Scientist: What stands out at this site on Drosophila V-type proton ATPase subunit F 1? I see a glutamate on a helix, with an aspartate beside it and a hydrophobic stretch just beyond.

The target is: MALHSAIKGKLISVIGDEDTCVGFLLGGVGEINKNRHPNFMVVDKNTAVSELEDCFKRFLKRDDIDIILINQNCAELIRHVIDAHTSPVPAVLEIPSKDHPYDASKDSILRRARGMFNPEDLVR

The starting nanobody, numbered sequentially rather than by an antibody scheme, is: EVQLVESGGGVVQPGGSLRLSCAASGFTISEQTNYWYRQAAGIERELIAAILRSGKARYVDSVKGRFTISRDNSENTMYLQMNSLRAEDTGLYYCATLIKPPDGYDAIYWGQGTLVTVSS

Co-folded model of the target and the binder:
């Protein structure tokens, strides 16, 4: 998964469980910087859906974020916001977690692409 | 008020050991994800270790097997045990904590840093 931005000064953000966020930070994805708000959000069982939605919307508005990685189970909770985002930037990429395997049929990007052409063309 | 205070830095020879401490006040350290970062001259800060709320420890490859992150909840203090130190481990070491306030953005709080110098 080589989604590191080649454009200097642009960030990849992460929304997901603690293990997901820490794993990406250790891999150099995400930034903890005294001069900026975190570009990641840890979601747990105590996180309100409204908090998740608000954070996602803030990441959409930041001009320094080009990619948002989000655990698919979190994406399911805010599917309506993800589906309303039709701009190519930032890209929203749904990723699995340990407890929630990825389901391509639920992915907003793949669903949008199916609306443009036959799903079998995507598999081939 | 949230505060983090590092201590334990110093000068050691290659192969030596140091134990860094990060004393926390204004919050409970075990309720947050806690981090150790380091910054060598001319380089951006890099994450080197994290301890999750569960107590699970994660490390970058360059320190795995040499460094151990831990915490003592009764002292509200996080530690970094550094063994088999190398010249490239020289730098400022910072502890950091991610805190989610009830009515605002997640915020990262940093300590002041403690200097580790590995030289012969």
């Amino acid at each position: 998964m080589a989604l590191h931005s080649a454009i200097k000064g642009k960030l990849i953000s992460v929304i997901g469980d603690e293990d997901t966020c820490v794993g990406f930070l250790l891999g150099g994805v995400g930034e903890i910087n005294k001069n900026r708000h975190p570009n990641f959000m840890v979601v747990d069982k105590n996180t309100a859906v409204s908090e998740l939605e608000d954070c996602f919307k803030r990441f959409l508005k930041r001009d320094d974020i080009d990619i948002i990685l989000i655990n698919q189970n979190c994406a399911e909770l805010i599917r309506h916001v993800i589906d309303a985002h039709t701009s190519p930037v930032p890209a929203v990429l749904e990723i699995p977690s340990k407890d929630h395997p990825y389901d391509a049929s639920k992915d907003s990007i793949l669903r949008r692409a199916r609306g443009m052409f036959n799903p079998e063309d995507l598999v081939r | 008020e949230v505060q983090l205070v590092e201590s334990g830095g110093g000068v050691v020879q290659p192969g030596g050991s140091l134990r860094l401490s990060c004393a926390a006040s204004g919050f409970t350290i075990s309720e947050q994800t806690n981090y150790w970062y380091r910054q060598a001259a001319g380089i951006e800060r890099e994450l080197i270790a994290a301890i999750l709320r569960s107590g699970k420890a994660r490390y970058v490859d360059s320190v795995k097997g040499r460094f151990t992150i831990s915490r003592d909840n009764s002292e509200n203090t996080m530690y970094l045990q550094m063994n088999s130190l190398r010249a490239e481990d020289t730098g400022l070491y910072y502890c950091a904590t991610l805190i989610k306030p009830p009515d605002g953005y997640d915020a990262i709080y940093w300590g002041q840093g403690t200097l580790v110098t590995v030289s012969s």

Colleague: That is the target's Glu18. The binder's CDR2 meets it and Asp19, framework Leu47 rests on target Leu25 and Leu26, and CDR3 reaches the strand carrying Phe40 and Val42. All structures and binding effects here are computed, not measured, and may be mistaken. Each mutant is compared with the template, the best design so far.

Scientist: Does Y35I+R53N tend to improve or spoil binding?

Colleague: It is predicted to spoil it badly. In the template, CDR1 Tyr35 lies against target Leu25, and CDR2 Arg53 forms salt bridges with Glu18 and Asp44. Asparagine cannot replace that charge, but the mutant has no reliable pose, and neither substitution can be blamed alone.

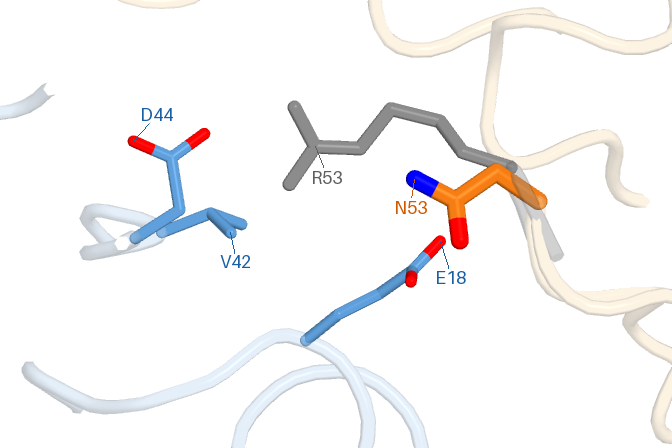
R53N beside target Glu18, Val42 and Asp44, with the old side chain gray, the new one orange and target residues blue. Here and below, any dashes link polar atoms that lie close in one sampled model; the discussion ignores those that don't recur across predictions.

Scientist: Would dropping Y59F mean missing a better binder?

Colleague: No, predicted binding is about the same, so the template stays. This CDR2 residue only grazes target Leu26, with or without its hydroxyl. Elsewhere, binder Tyr105 gains a hydrogen bond to His37, without evident benefit.

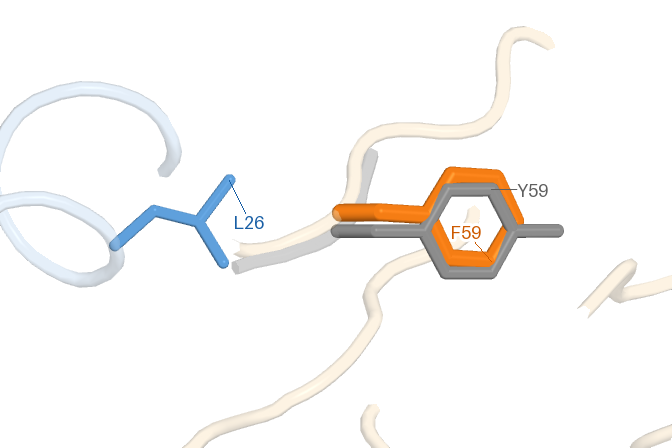
Y59F beside target Leu26.

Scientist: Good or bad for binding: R53Y+R58Q+Y105E?

Colleague: Very bad, by prediction. The binder's Arg58, in CDR2, pairs with target Asp19 and covers Val22 and Leu26, while CDR3 Tyr105 leans on His37 and the target's own Arg58. Removing two arginines from an acidic patch may be too much, but no trustworthy pose shows what replaces their contacts.

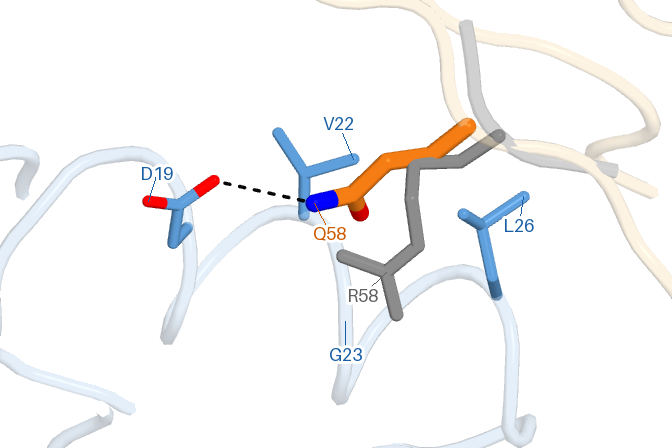
R58Q with target Asp19, Val22, Gly23 and Leu26.

Scientist: Is R58H a gain or a loss?

Colleague: A slight predicted loss. Histidine still covers target Val22 and Leu26, but the salt bridge to Asp19 becomes a hydrogen bond, plausibly a weaker link. Other contacts shift too, including binder Tyr35 leaving Leu25.

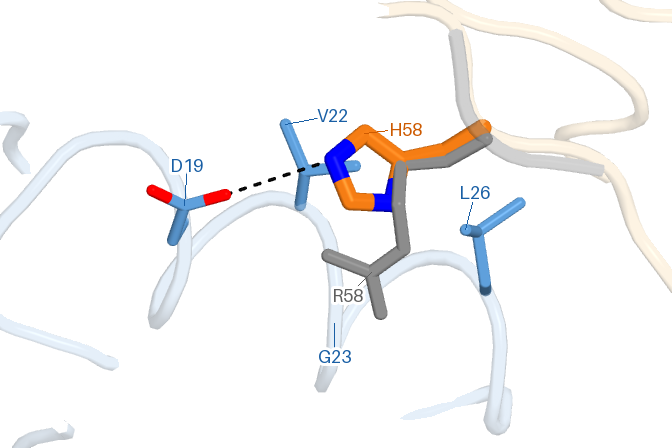
R58H with target Asp19, Val22, Gly23 and Leu26.

Scientist: Would L52H+R58N lose grip on the target?

Colleague: No, its modelled grip stays about the same, and it is not adopted. Asn58 keeps the packing on target Val22 and Leu26 but gives up the Asp19 salt bridge. In CDR2, His52 retains leucine's contacts with Glu18, Asp19 and Val22 and adds a hydrogen bond to Asp19, which may compensate.

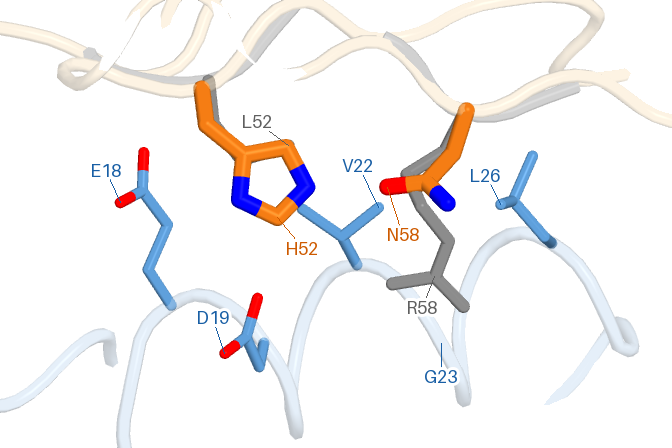
L52H+R58N with target Glu18, Asp19, Val22 and Leu26.

Scientist: Does R53Y+D106T help or harm binding?

Colleague: It is expected to harm it. Arg53's salt bridges to target Glu18 and Asp44 are removed, while CDR3 Asp106 only skims Pro38 and the Phe40 to Val42 stretch in the template. The mutant cannot be placed with confidence, so each substitution's share is unclear.

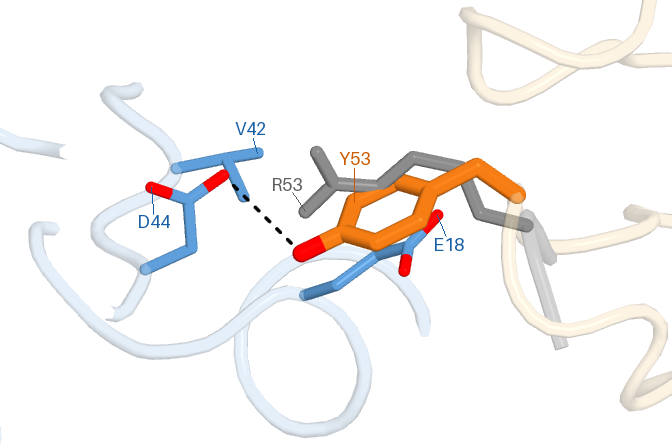
R53Y near target Glu18, Val42 and Asp44.

Scientist: If I leave out Y35W+K56S+K100N, do I miss a better binder?

Colleague: No, drop it; predicted binding declines. Trp35 reaches beyond target Leu25 to Val22 and Phe40. However, CDR2 Lys56 loses its salt bridge to Asp19, and CDR3 Lys100 its hydrogen bond to the Val42 backbone. Their shorter replacements make no lasting contact, which may outweigh the extra packing.

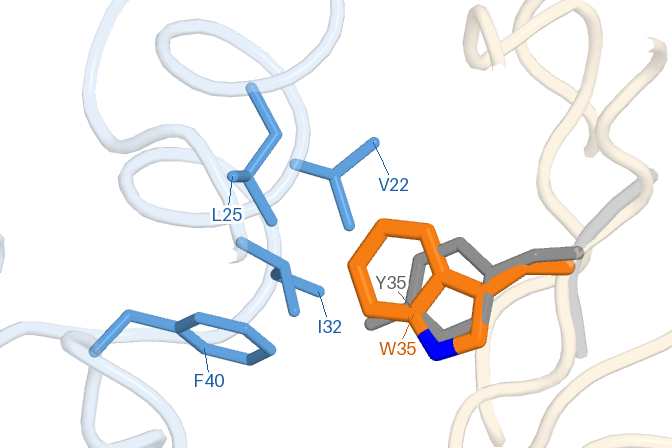
Y35W among target Val22, Leu25, Ile32 and Phe40.

Scientist: Y105E+I108M: good or bad?

Colleague: Slightly good in the predictions, and it becomes the template. In CDR3, Glu105 leaves target His37 but stays against Arg58. Met108 keeps the contact with Ile32 and trades Pro38 for Phe40. Flexible methionine may fit that aromatic ring well, though the two substitutions aren't separated.

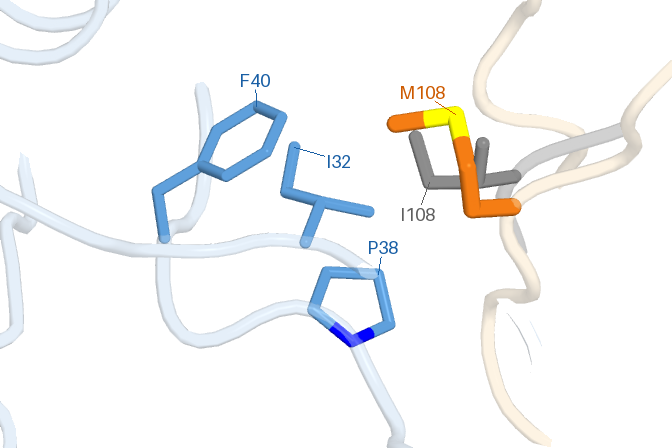
I108M with target Ile32, Pro38 and Phe40.

Scientist: Would you call A50W+E105Q a gain or a loss?

Colleague: A large computed loss, with no dependable pose. CDR2 Ala50 sits directly against target Val22, so tryptophan probably lacks room. Neutralizing Glu105 beside target Arg58 could also contribute.

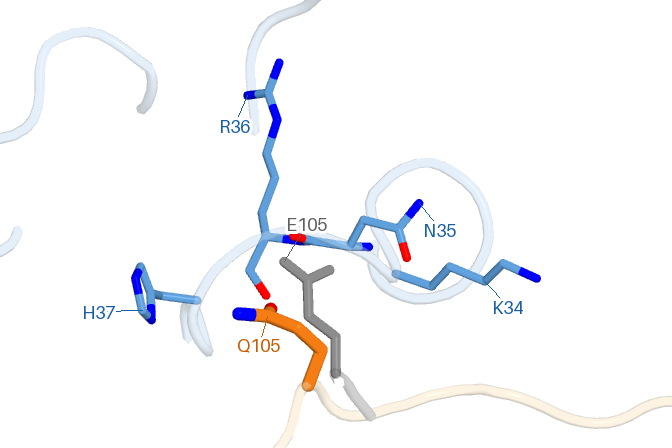
E105Q, with the old binder laid onto the new pose, near target Lys34, Asn35, Arg36 and His37.

Scientist: If Y59L+K100H were made, would its grip loosen?

Colleague: Yes, it is predicted to loosen. Position 59 still just brushes target Leu26. His100 hydrogen-bonds to Glu51, which lysine hardly reaches in this template, and binder Trp110 gains contact with Arg36. These contacts don't explain the decline.

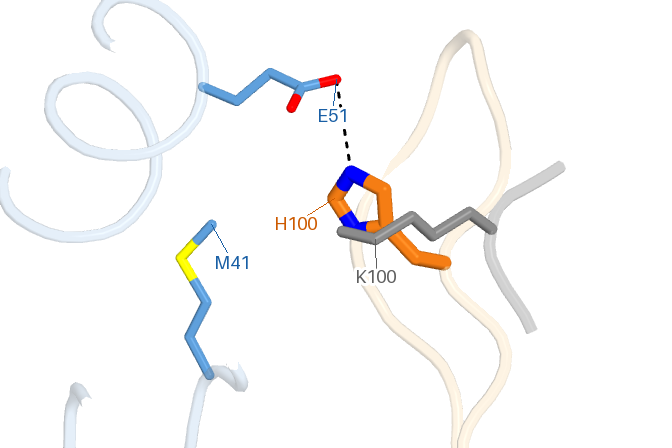
K100H beside target Met41 and Glu51.

Scientist: Is R53E+R58N+M108F likely to improve binding or spoil it?

Colleague: It spoils predicted binding severely, leaving no convincing pose. Glu53 puts a negative charge where arginine pairs with target Glu18 and Asp44, so repulsion is plausible. The binder also gives up Arg58's bridge to Asp19 and brings a rigid ring to where Met108 meets Ile32 and Phe40.

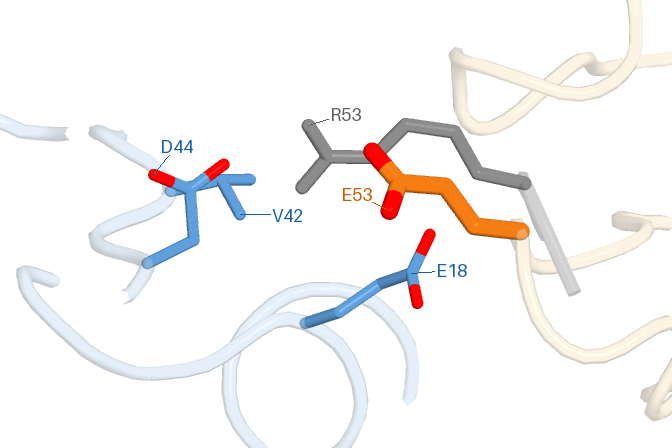
R53E near target Glu18, Val42 and Asp44.

Scientist: Would skipping P102G+E105R+D106Q cost me a better binder?

Colleague: Yes, keep it; it is predicted to bind better and becomes the template. Where Asp106 merely grazes target Pro38, Gln106 packs against Val42 and hydrogen-bonds to its backbone. A longer, neutral amide seems suited to that strand. Arg105 stays against target Arg58 despite their like charges, and position 102 has no stable contact before or after. Glycine might let CDR3 rearrange, so the credit belongs to the set.

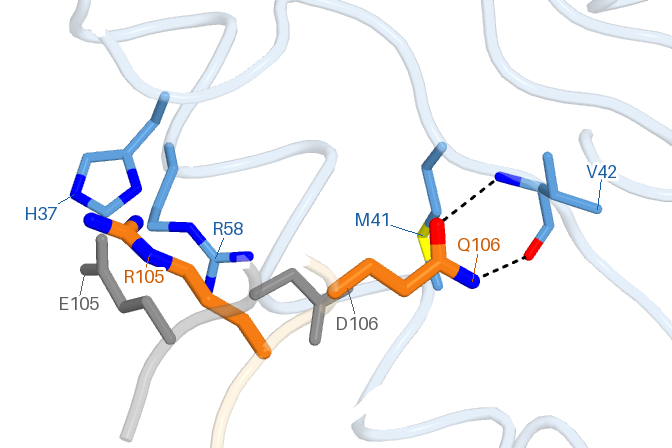
D106Q+E105R with target His37, Met41, Val42 and Arg58.

Scientist: Is T33I+P101E+A107V good or bad for binding?

Colleague: Good, as modelled, and all three are carried forward. In CDR1, Ile33 gives up threonine's hydrogen bond to target Glu18 but still packs there and now reaches Val42, so added hydrophobic contact may be the benefit. CDR3 Glu101 and Val107 make no persistent contact in this mutant, though they could shape the loop.

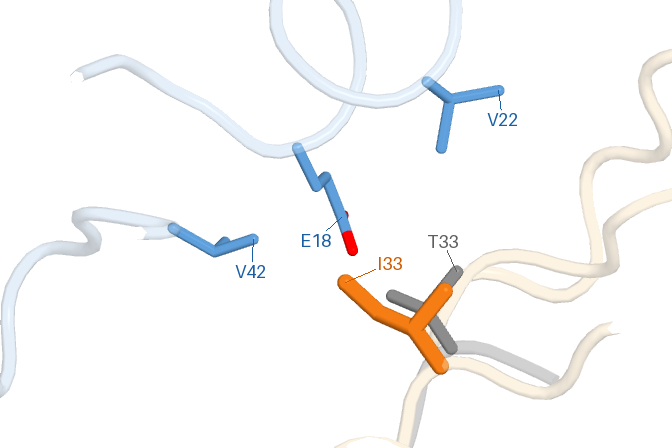
T33I with target Glu18, Val22 and Val42.

Scientist: And R53Y alone, gain or loss?

Colleague: A slight predicted gain, making it the template. The salt bridges to target Glu18 and Asp44 go, but Tyr53 lies on Val42 and its backbone hydrogen-bonds to Glu18. Binder Ser54 now also bonds to Glu18, through both backbone and side chain. Meanwhile Ile33 leaves Glu18, and binder Arg58 loses its bridge to Asp19. The earlier mutants containing R53Y fare poorly, so their companion substitutions or the older template may account for the difference.

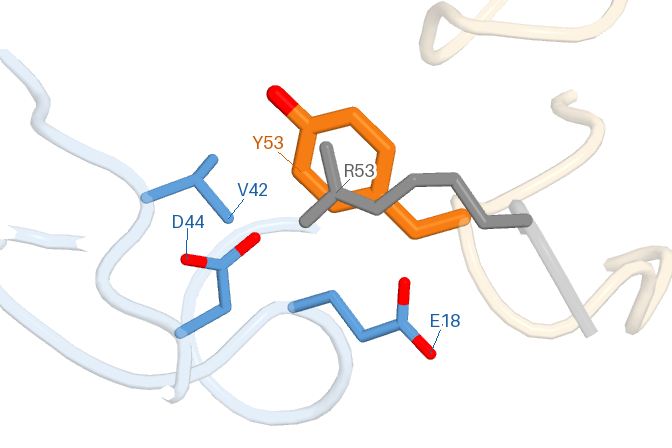
R53Y beside target Glu18, Val42 and Asp44.

Scientist: Would L52N+K56N+K100Y weaken the hold on the target?

Colleague: Yes, the predicted hold is far weaker, and no reliable pose emerges. In the template, Leu52 rests on target Glu18 and Val22, Lys56 pairs with Asp19, and Lys100 now pairs with Glu51. Losing a hydrophobic contact and both charges together is a plausible cause.

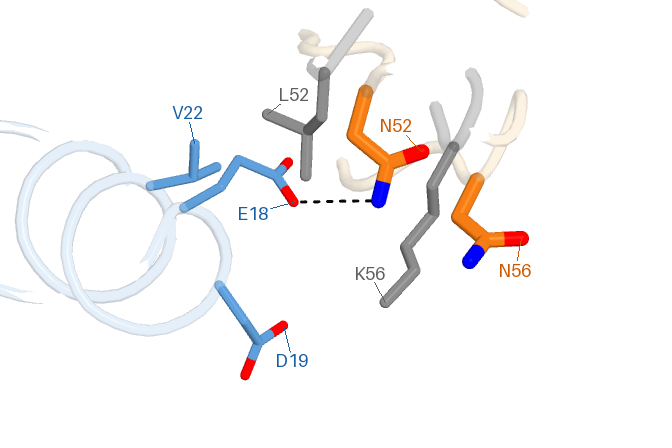
L52N+K56N with target Glu18, Asp19 and Val22.

Scientist: Which design comes out best overall?

Colleague: The one carrying T33I+R53Y+P101E+P102G+Y105R+D106Q+A107V+I108M. It is predicted to bind far better than the start, with a confidently modelled interface.

Its sequence is: EVQLVESGGGVVQPGGSLRLSCAASGFTISEQINYWYRQAAGIERELIAAILYSGKARYVDSVKGRFTISRDNSENTMYLQMNSLRAEDTGLYYCATLIKEGDGRQVMYWGQGTLVTVSS

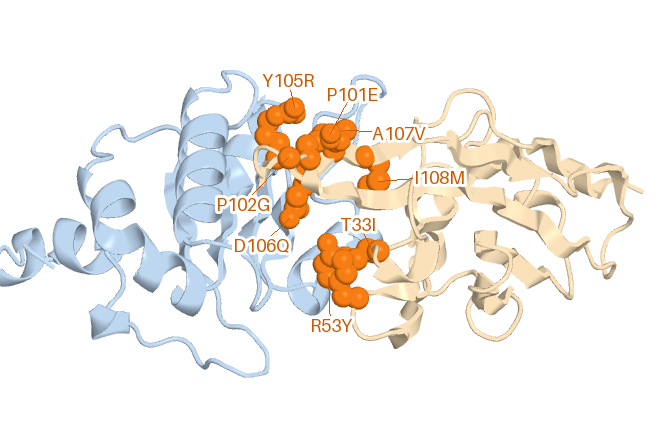
The final complex, with the target pale blue, the binder pale orange and side chains that differ from the start as orange spheres.

Scientist: So what does this target want from a binder?

Colleague: The predictions favor covering its hydrophobic residues while giving the nearby acids polar partners. Along the target's Phe40 to Val42 strand, that means nonpolar or aromatic side chains, namely binder Ile33, Tyr53, Leu98 and Met108, with Gln106 bonding to the backbone. Binder Leu47, Leu52 and Arg58 cover the helix face of Val22, Leu25 and Leu26, and framework Trp110 covers Ile32.

Among the target's acids, Glu18 can be served by hydrogen bonds from binder positions 53 and 54, without a salt bridge. Asp19 and Glu51 pair with Lys56 and Lys100, and every mutant replacing either lysine has weaker predicted binding, although always alongside other substitutions.

With the same caveat, the predictions discourage bulk at binder position 50, an acid at 53, and removing several positive charges at once. They also favor judging a substitution in its context, since R53Y appears in poor combinations yet helps slightly on a later template.